The starting design was a 93-residue minibinder of three helices, modelled against integration host factor subunit beta. Its first two helices lay across the target's helices and an adjoining strand, while the third made little contact. Every structure and outcome described here was computed, and no experimental affinity measurement supports the predictions.

Target sequence: MTKADLVEQVSEAIGPGVTKKDCALVVDGFLNAVKKALANGENIEIRGFGTFKVRARKSRMARNPRTGDSVEVPPRHVPVFKPSKHLRTRVEKSARARGEGS

Starting design: DDDVEEAIENARRATKLARHLRRRVKNGPPPSRRIDIAAFVISGAAETNAQVVRSQGSGRSSPPVKEAVDLADEAVDLAEEILEEVEEEEEEE

Here is the predicted structure of the unmutated complex.
């Protein structure tokens, strides 16, 4: 499923009175808001879906390949997604319905 | 010109879509499987853009900021109601 497919499904669900362009702007606006919040170090919680957050990764030691010396890889930040219980339950229920739970 | 103005417009747009979706669900046949995707996208857009407005908006009490936050809360409430109706129908079938 692509972003364009998602826009189409939203447009079909809403029906007449709303353009496909407006649906595309809402989908883009959602993704852009998440990106802006994460870039600002903020969490974004979406009820029934999950939370986007930024997580610090621990520093670690690695070997400098040129000298063989240990060098510290500094801490870094990565975006992560933590699914809600509702989402996890729905995914499991649907997978069992398709016979994938074994 | 900035992220806040974009977020205000996005929150307004999401609420427009939420009102249309609710009207269709209320006045039409029972929700289809695509209704839950639409409700999720609409509530996601509303919640995330309202959070941008709250956290980054100058003059939090300005009328456009307050209106956008209030509209986004409406959109989230409408979408949650729709999603609950879809789940109830799935369980009955």
């Amino acid at each position: 499923m692509t972003k364009a497919d998602l826009v189409e499904q939203v447009s079909e669900a809403i029906g007449p009175g709303v353009t496909k362009k407006d649906c595309a702007l809402v989908v883009d606006g959602f993704l852009n808001a998440v990106k802006k919040a994460l870039a600002n170090g903020e969490n974004i919680e979406i009820r029934g879906f999950g939370t986007f957050k930024v997580r610090a990764r621990k520093s670690r030691m690695a070997r400098n390949p040129r000298t063989g010396d240990s060098v510290e890889v500094p801490p870094r930040h990565v975006p992560v997604f933590k699914p809600s219980k509702h989402l996890r339950t729905r995914v499991e229920k649907s997978a069992r319905a398709r016979g994938e739970g074994s | 010109d900035d992220d806040v103005e974009e977020a205000i417009e996005n929150a307004r747009r999401a609420t427009k879509l939420a009102r249309h979706l609710r009207r269709r669900v209320k006045n039409g046949p029972p929700p289809s499987r695509r209704i839950d995707i639409a409700a999720f996208v609409i509530s996601g857009a509303a919640e995330t853009n309202a959070q941008v407005v709250r956290s980054q908006g100058s003059g939090r009490s300005s009328p456009p900021v307050k209106e956008a936050v209030d509209l986004a809360d409406e959109a989230v409430d409408l979408a949650e109601e729709i999603l609950e109706e879809v789940e109830e129908e799935e369980e009955e079938e």

On binder helix 1, L17 sat among target I14, V18, C23 and V26. Along helix 2, F40, V41, A45 and T48 covered a nonpolar surface that included target L6, V10, F30, I44, I46 and F49. Salt bridges to target D22, K36, R47 and R90 bordered this area. Each candidate was made from the incumbent, the best design up to that point, and compared with it.

The first candidate carried Q51Y and S55L in helix 2, where Q51 had rested on target I44 and S55 had hydrogen-bonded to target E42. It was predicted to bind worse. Both new side chains lay against target E42 without hydrogen-bonding to it, which probably left the carboxylate covered but short of a polar partner.

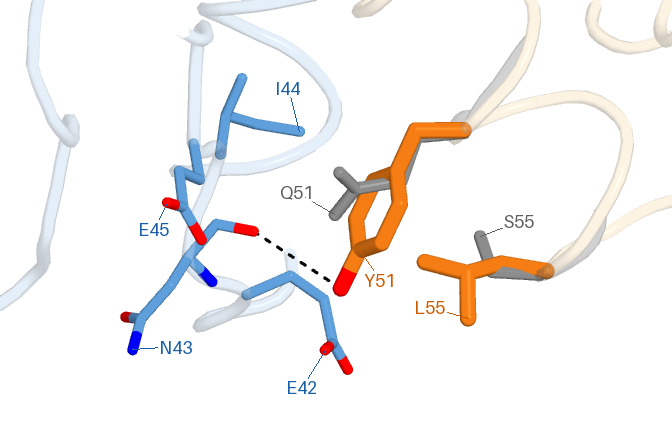
Q51Y and S55L near target E42 and I44, with old side chains in gray, new ones in orange and target residues in blue. Each close-up shows one of several predicted models, with close polar atoms joined by dashes; only those that persist from model to model count as bonds in the text.

R34Q, V41Y and T48W came next. R34 had touched target Q9, V41 target L6, V10 and V27, and T48 target F30, I44 and I46. Predicted binding was far weaker. The binder could not be placed reliably, possibly because the aromatic rings were too large for sites that had held valine and threonine.

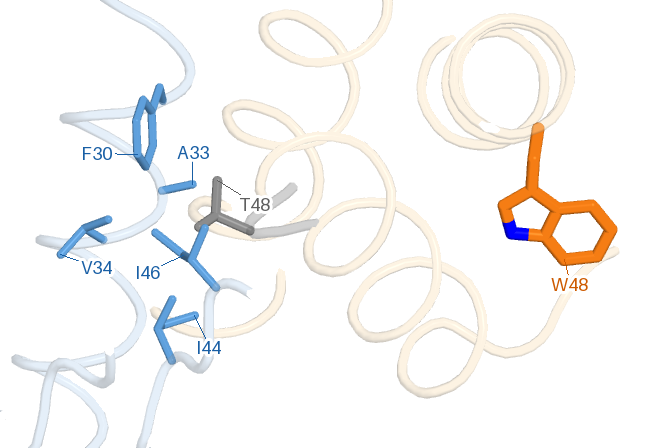
T48W, laid onto the earlier design's pose, among target F30, I44 and I46.

Another candidate combined A7F, R34Q and S55R. A7, in helix 1, had lacked a steady partner, while R34 had met target Q9 and S55 target E42. This design was superior by the score and became the incumbent. F7 reached target N32, A33 and K36, and Q34 hydrogen-bonded to target E12. R55 formed a salt bridge with target E42 and a hydrogen bond to the backbone of target N43. Together these gains apparently outweighed losses such as the salt bridge from binder E6 to target K36.

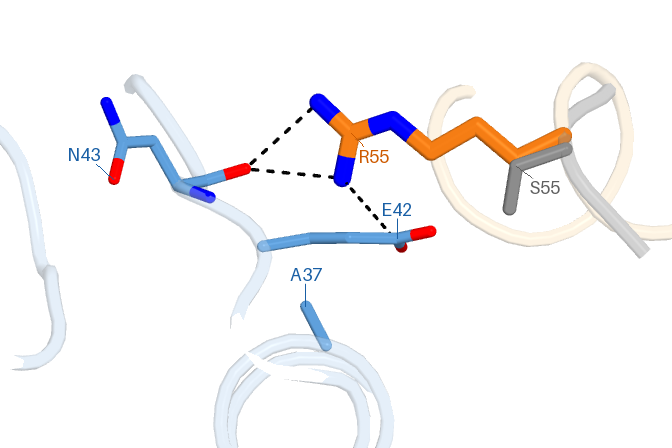
S55R beside target A37, E42 and N43.

A14V, L17K and D36E were then introduced. A14 had grazed target V26, L17 had nestled among target I14, V18, D22, C23 and V26, and D36 had paired with target R90. The candidate was predicted to bind far worse, and no dependable pose emerged. Burying a lysine charge in a mostly nonpolar pocket was a likely cause, although that mutation was not tested alone.

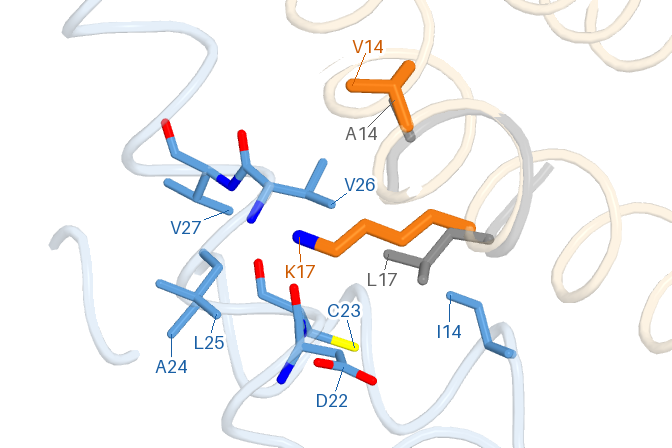
L17K and A14V, laid onto the earlier design's pose, near target I14, C23 and V26.

The next set was D3E, E47A and R55Q. D3 had formed a salt bridge with target K36, E47 had brushed target E45, I46 and R47, and R55 had engaged target E42 and N43. Predicted binding weakened. E3 preserved its salt bridge and A47 had no steady contact. Q55 still touched target E42 but lacked the arginine's salt bridge and backbone hydrogen bond, a plausible source of the decline.

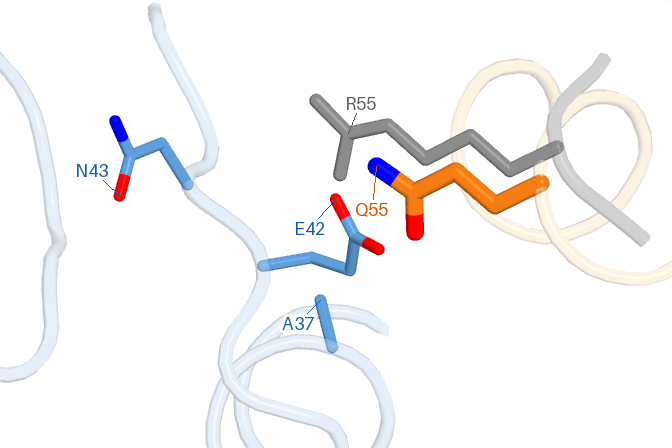
R55Q beside target A37, E42 and N43.

S43K in helix 2 and E92N in helix 3 replaced residues that had made no consistent contact with the target. The candidate was predicted to bind better, and both mutations were carried forward. K43 hydrogen-bonded to the backbone of target R47, and binder H20 gained a hydrogen bond to the backbone of target G17. Because N92 remained without a partner, the lysine's longer reach seemed the likelier contributor, though the two were not separated.

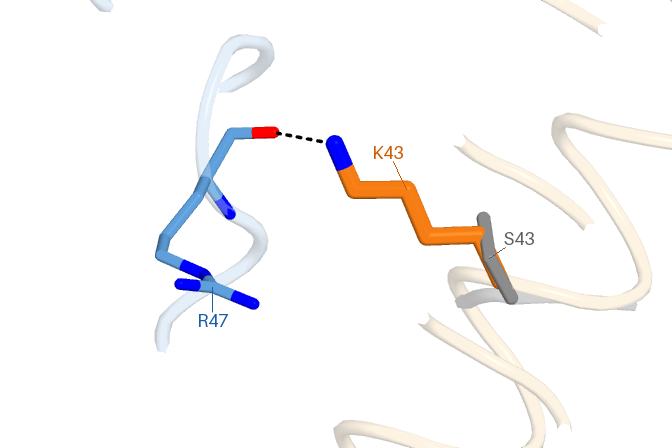
S43K beside target R47.

R24Q was paired with V41N. R24 had skimmed the target from E12 to P16, and V41 had lain against target L6 and V10. The result was far inferior by the score and had no reliable pose. Asparagine is close to valine in size, so its polar amide may have been the difficulty on this hydrophobic patch.

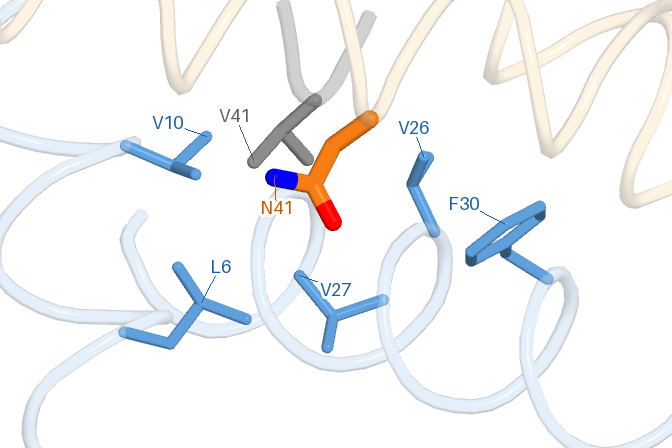
V41N near target L6, V10, V27 and F30.

E47K and Q56N followed. In the incumbent, E47 held target R47 through a salt bridge and a backbone hydrogen bond, and Q56 leaned on target K36. Predicted binding was weaker. K47 lay against target I46 instead, and N56 scarcely reached target K36. Reversing the charge beside an arginine probably removed a useful attraction.

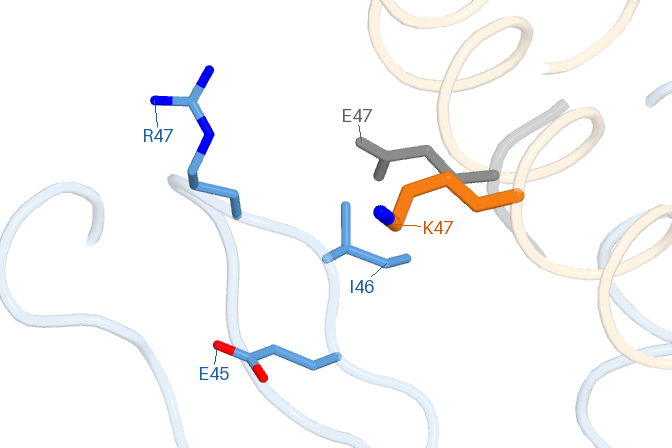
E47K beside target E45, I46 and R47.

A further candidate bore D3W, I37E and F40L. D3 had paired with target K36, I37 had lightly touched target L6 and Q9, and F40 had rested on target F49. It was predicted to bind much worse. W3 met target K36 without a salt bridge, E37 grazed target Q9, and L40 still touched target F49. The lost charge pair, an acid near nonpolar surface and the smaller side chain at position 40 could each have contributed.

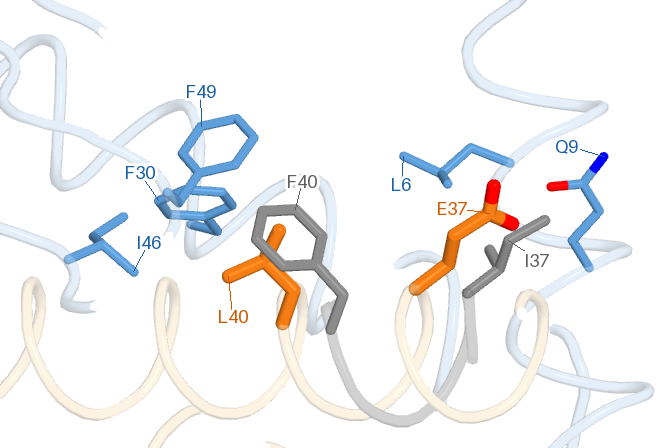
F40L and I37E near target L6, Q9 and F49.

I37F, A45Q and V52I all fell in helix 2. I37 had been at the edge of target L6 and Q9, A45 against target V26 and F30, and V52 against target A33 and K36. By the score, the candidate was far inferior. F37 engaged target L6 and V10, and Q45 added target G29, but I52 lost steady contact and binder F7 left target N32 and A33. Extra bulk at the centre may have lifted one end of the interface.

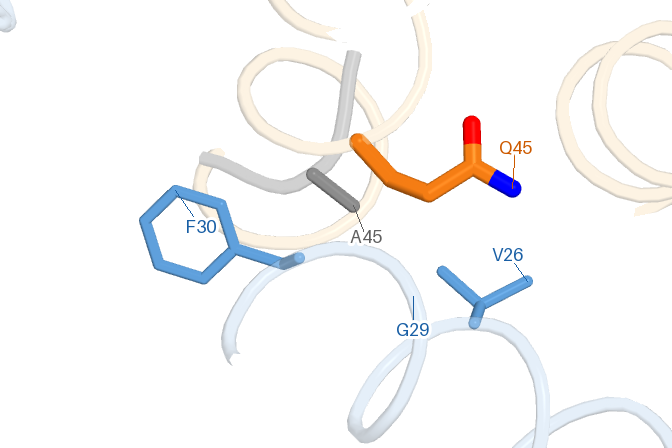
A45Q facing target V26, G29 and F30.

D36E, V41A and E47D altered residues that had contacted, respectively, target R90, target L6 and V10, and target R47. The candidate was predicted to bind worse. E36 kept its salt bridge, whereas A41 only brushed target V10 and V26, and D47 lost the bonds to target R47. The shortened side chains probably had suitable chemistry but too little reach.

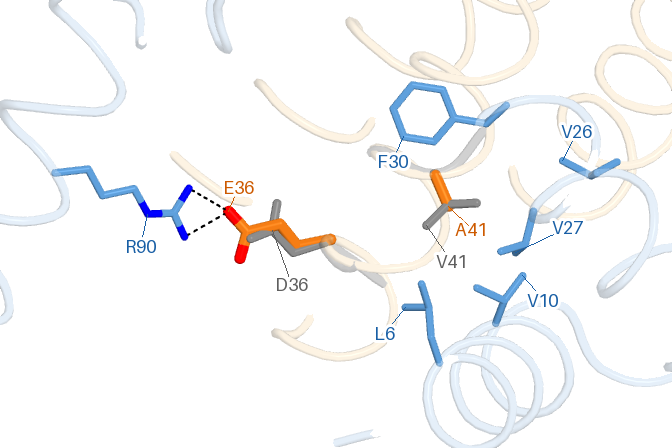
V41A and D36E with target L6, V10, V26 and R90.

R13N, F40W and T48A were tried together. R13 had lain on target L25 and V26, F40 on target F49, and T48 on target F30, I44 and I46. Predicted binding was stronger, making this the incumbent. W40 spanned target G48 and F49, A48 retained target F30 and I44, and N13 made only slight contact. A broader ring and a smaller central residue may have let the helix seat better, but no mutation could be credited individually.

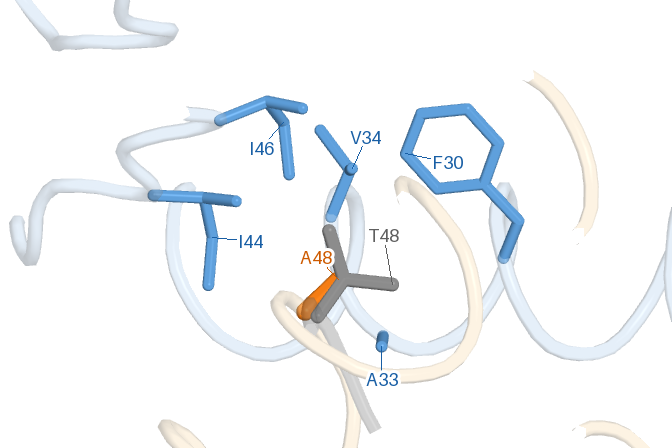
T48A among target F30, A33, I44 and I46.

Next came V4I, R23E and V52L. V4 and R23, in helix 1, had no regular partners, and V52 had touched target A33. Predicted binding was essentially unchanged, so the incumbent stayed. I4 and E23 remained uninvolved. L52 added target I44 while binder F7 lost target A33, changes that may have offset each other.

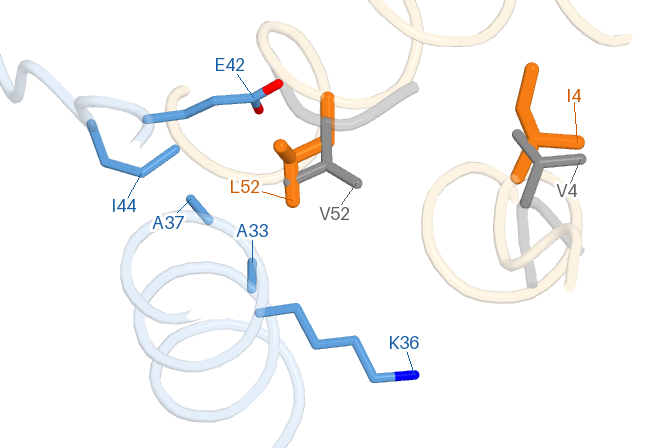
V52L and V4I with target A33, K36 and I44.

V52L was also combined with D3E and I35T. V52 had met target A33, D3 target K36, and I35 target A13. The candidate was about level by the score and was not retained. L52 touched target A33, A37 and I44, while E3 and T35 kept only marginal contact and binder F7 again lost target A33. Leucine thus appeared to be tolerated at position 52, without a clear benefit.

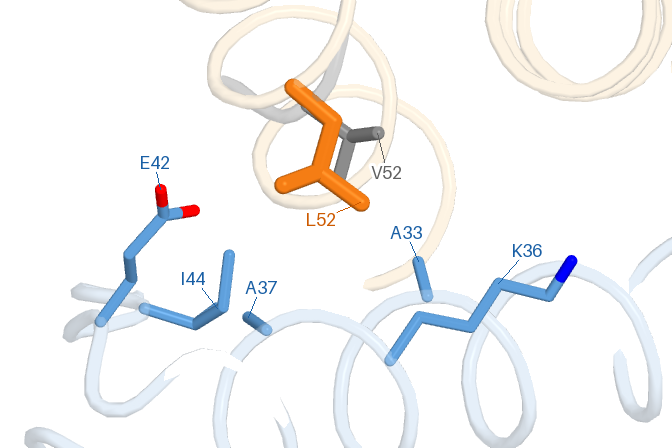
V52L near target A33, A37 and I44.

Another candidate contained H20L, A45F and E87T. H20 had rested on target G17 and V18, A45 had faced target F30, and E87, in helix 3, had grazed target H86. Predicted binding was much weaker. L20 met target I14 and G17, T87 had no steady partner, and F45 spread over target V26, G29 and F30. Binder F7 lost target A33 and K36, suggesting, as with A45Q, that bulk at position 45 displaced helix 1.

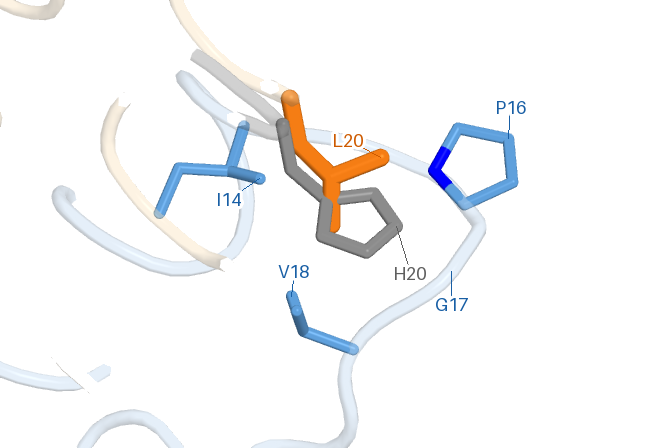
H20L beside target I14, G17 and V18.

L17F, W40R and R55K changed the leucine in the pocket around target I14 and V26, the tryptophan on target G48 and F49, and the arginine bonded to target E42 and N43. This candidate was far inferior by the score. F17 retained the leucine's partners, but R40 had no stable contact, and K55 touched target E42 without a salt bridge or the bond to target N43. Lost aromatic packing and polar bonds probably mattered, while the effect of L17F remained unresolved.

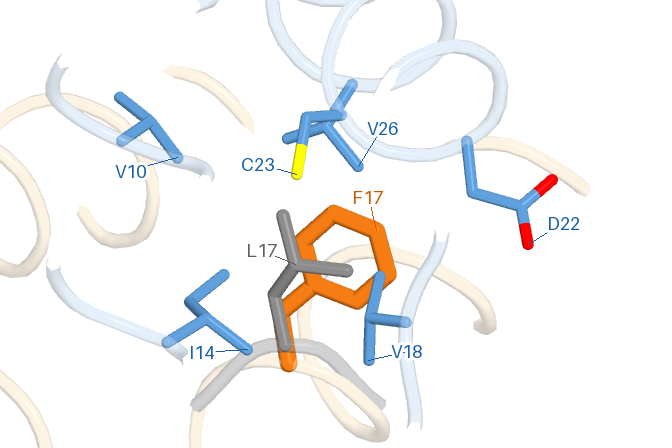
L17F among target I14, V18, C23 and V26.

R24V, Q51Y and Q56E were introduced together. R24 had skimmed target E12 to P16, and Q56 target K36 and N40. Q51 had lain on target I44 and hydrogen-bonded to the backbone of target E45. The candidate was predicted to bind worse. V24 met target I14, E56 met target K36, and Y51 contacted target A37 and I44 and hydrogen-bonded to target E42. These additions may not have repaid the loss of the bonds from binder positions 51 and 55 to the target backbone.

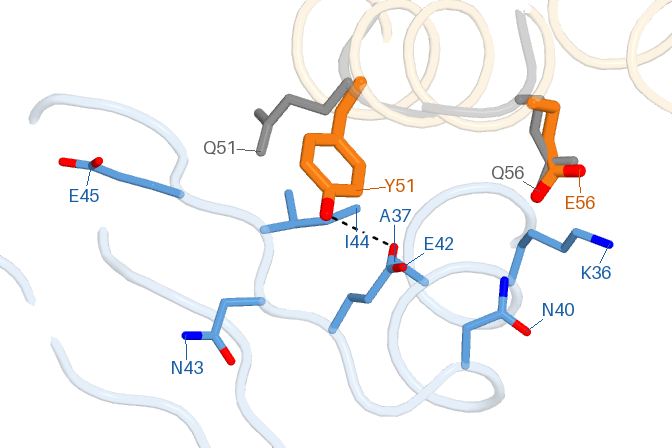
Q51Y and Q56E near target K36, E42, I44 and E45.

The best design overall carried A7F, R13N, R34Q, F40W, S43K, T48A, S55R and E92N. It was predicted to bind far better than the starting design, and its interface was modelled with confidence.

Final design: DDDVEEFIENARNATKLARHLRRRVKNGPPPSRQIDIAAWVIKGAAEANAQVVRRQGSGRSSPPVKEAVDLADEAVDLAEEILEEVEEEEENE

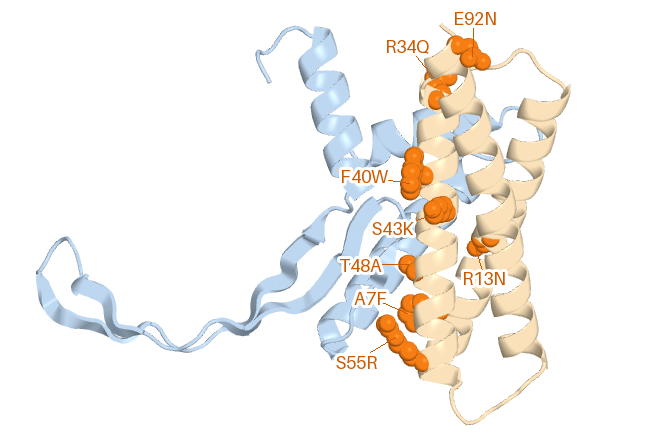
The final complex, with the target in pale blue, the binder in pale orange and side chains that differ from the start as orange spheres.

Because mutations came in groups, the preferences of individual positions remained inferences. The predictions favored a nonpolar centre with closely matched side-chain sizes: leucine at binder position 17 in the pocket around target I14 and V26, valine at 41 against target L6 and V10, and alanines at 45 and 48 over target F30. Large aromatic groups suited the flanks, with F7 on target A33 and K36 and W40 on target G48 and F49. Position 52 accepted valine or leucine.

Around that centre, the predictions favored polar side chains long enough to reach the target's backbone and charged groups. These were K43 and E47 at target R47, Q51 at target E45, and R55 at target E42 and N43, with acids retained opposite target K36 and R90. The changes to avoid, by the same predictions, were charge or polarity at binder positions 17 and 41, added bulk at 41, 45 and 48, shortening at 41 or 47, charge reversal at 47, loss of the aromatic ring at 40, and replacements that gave up the backbone hydrogen bonds at 51 and 55.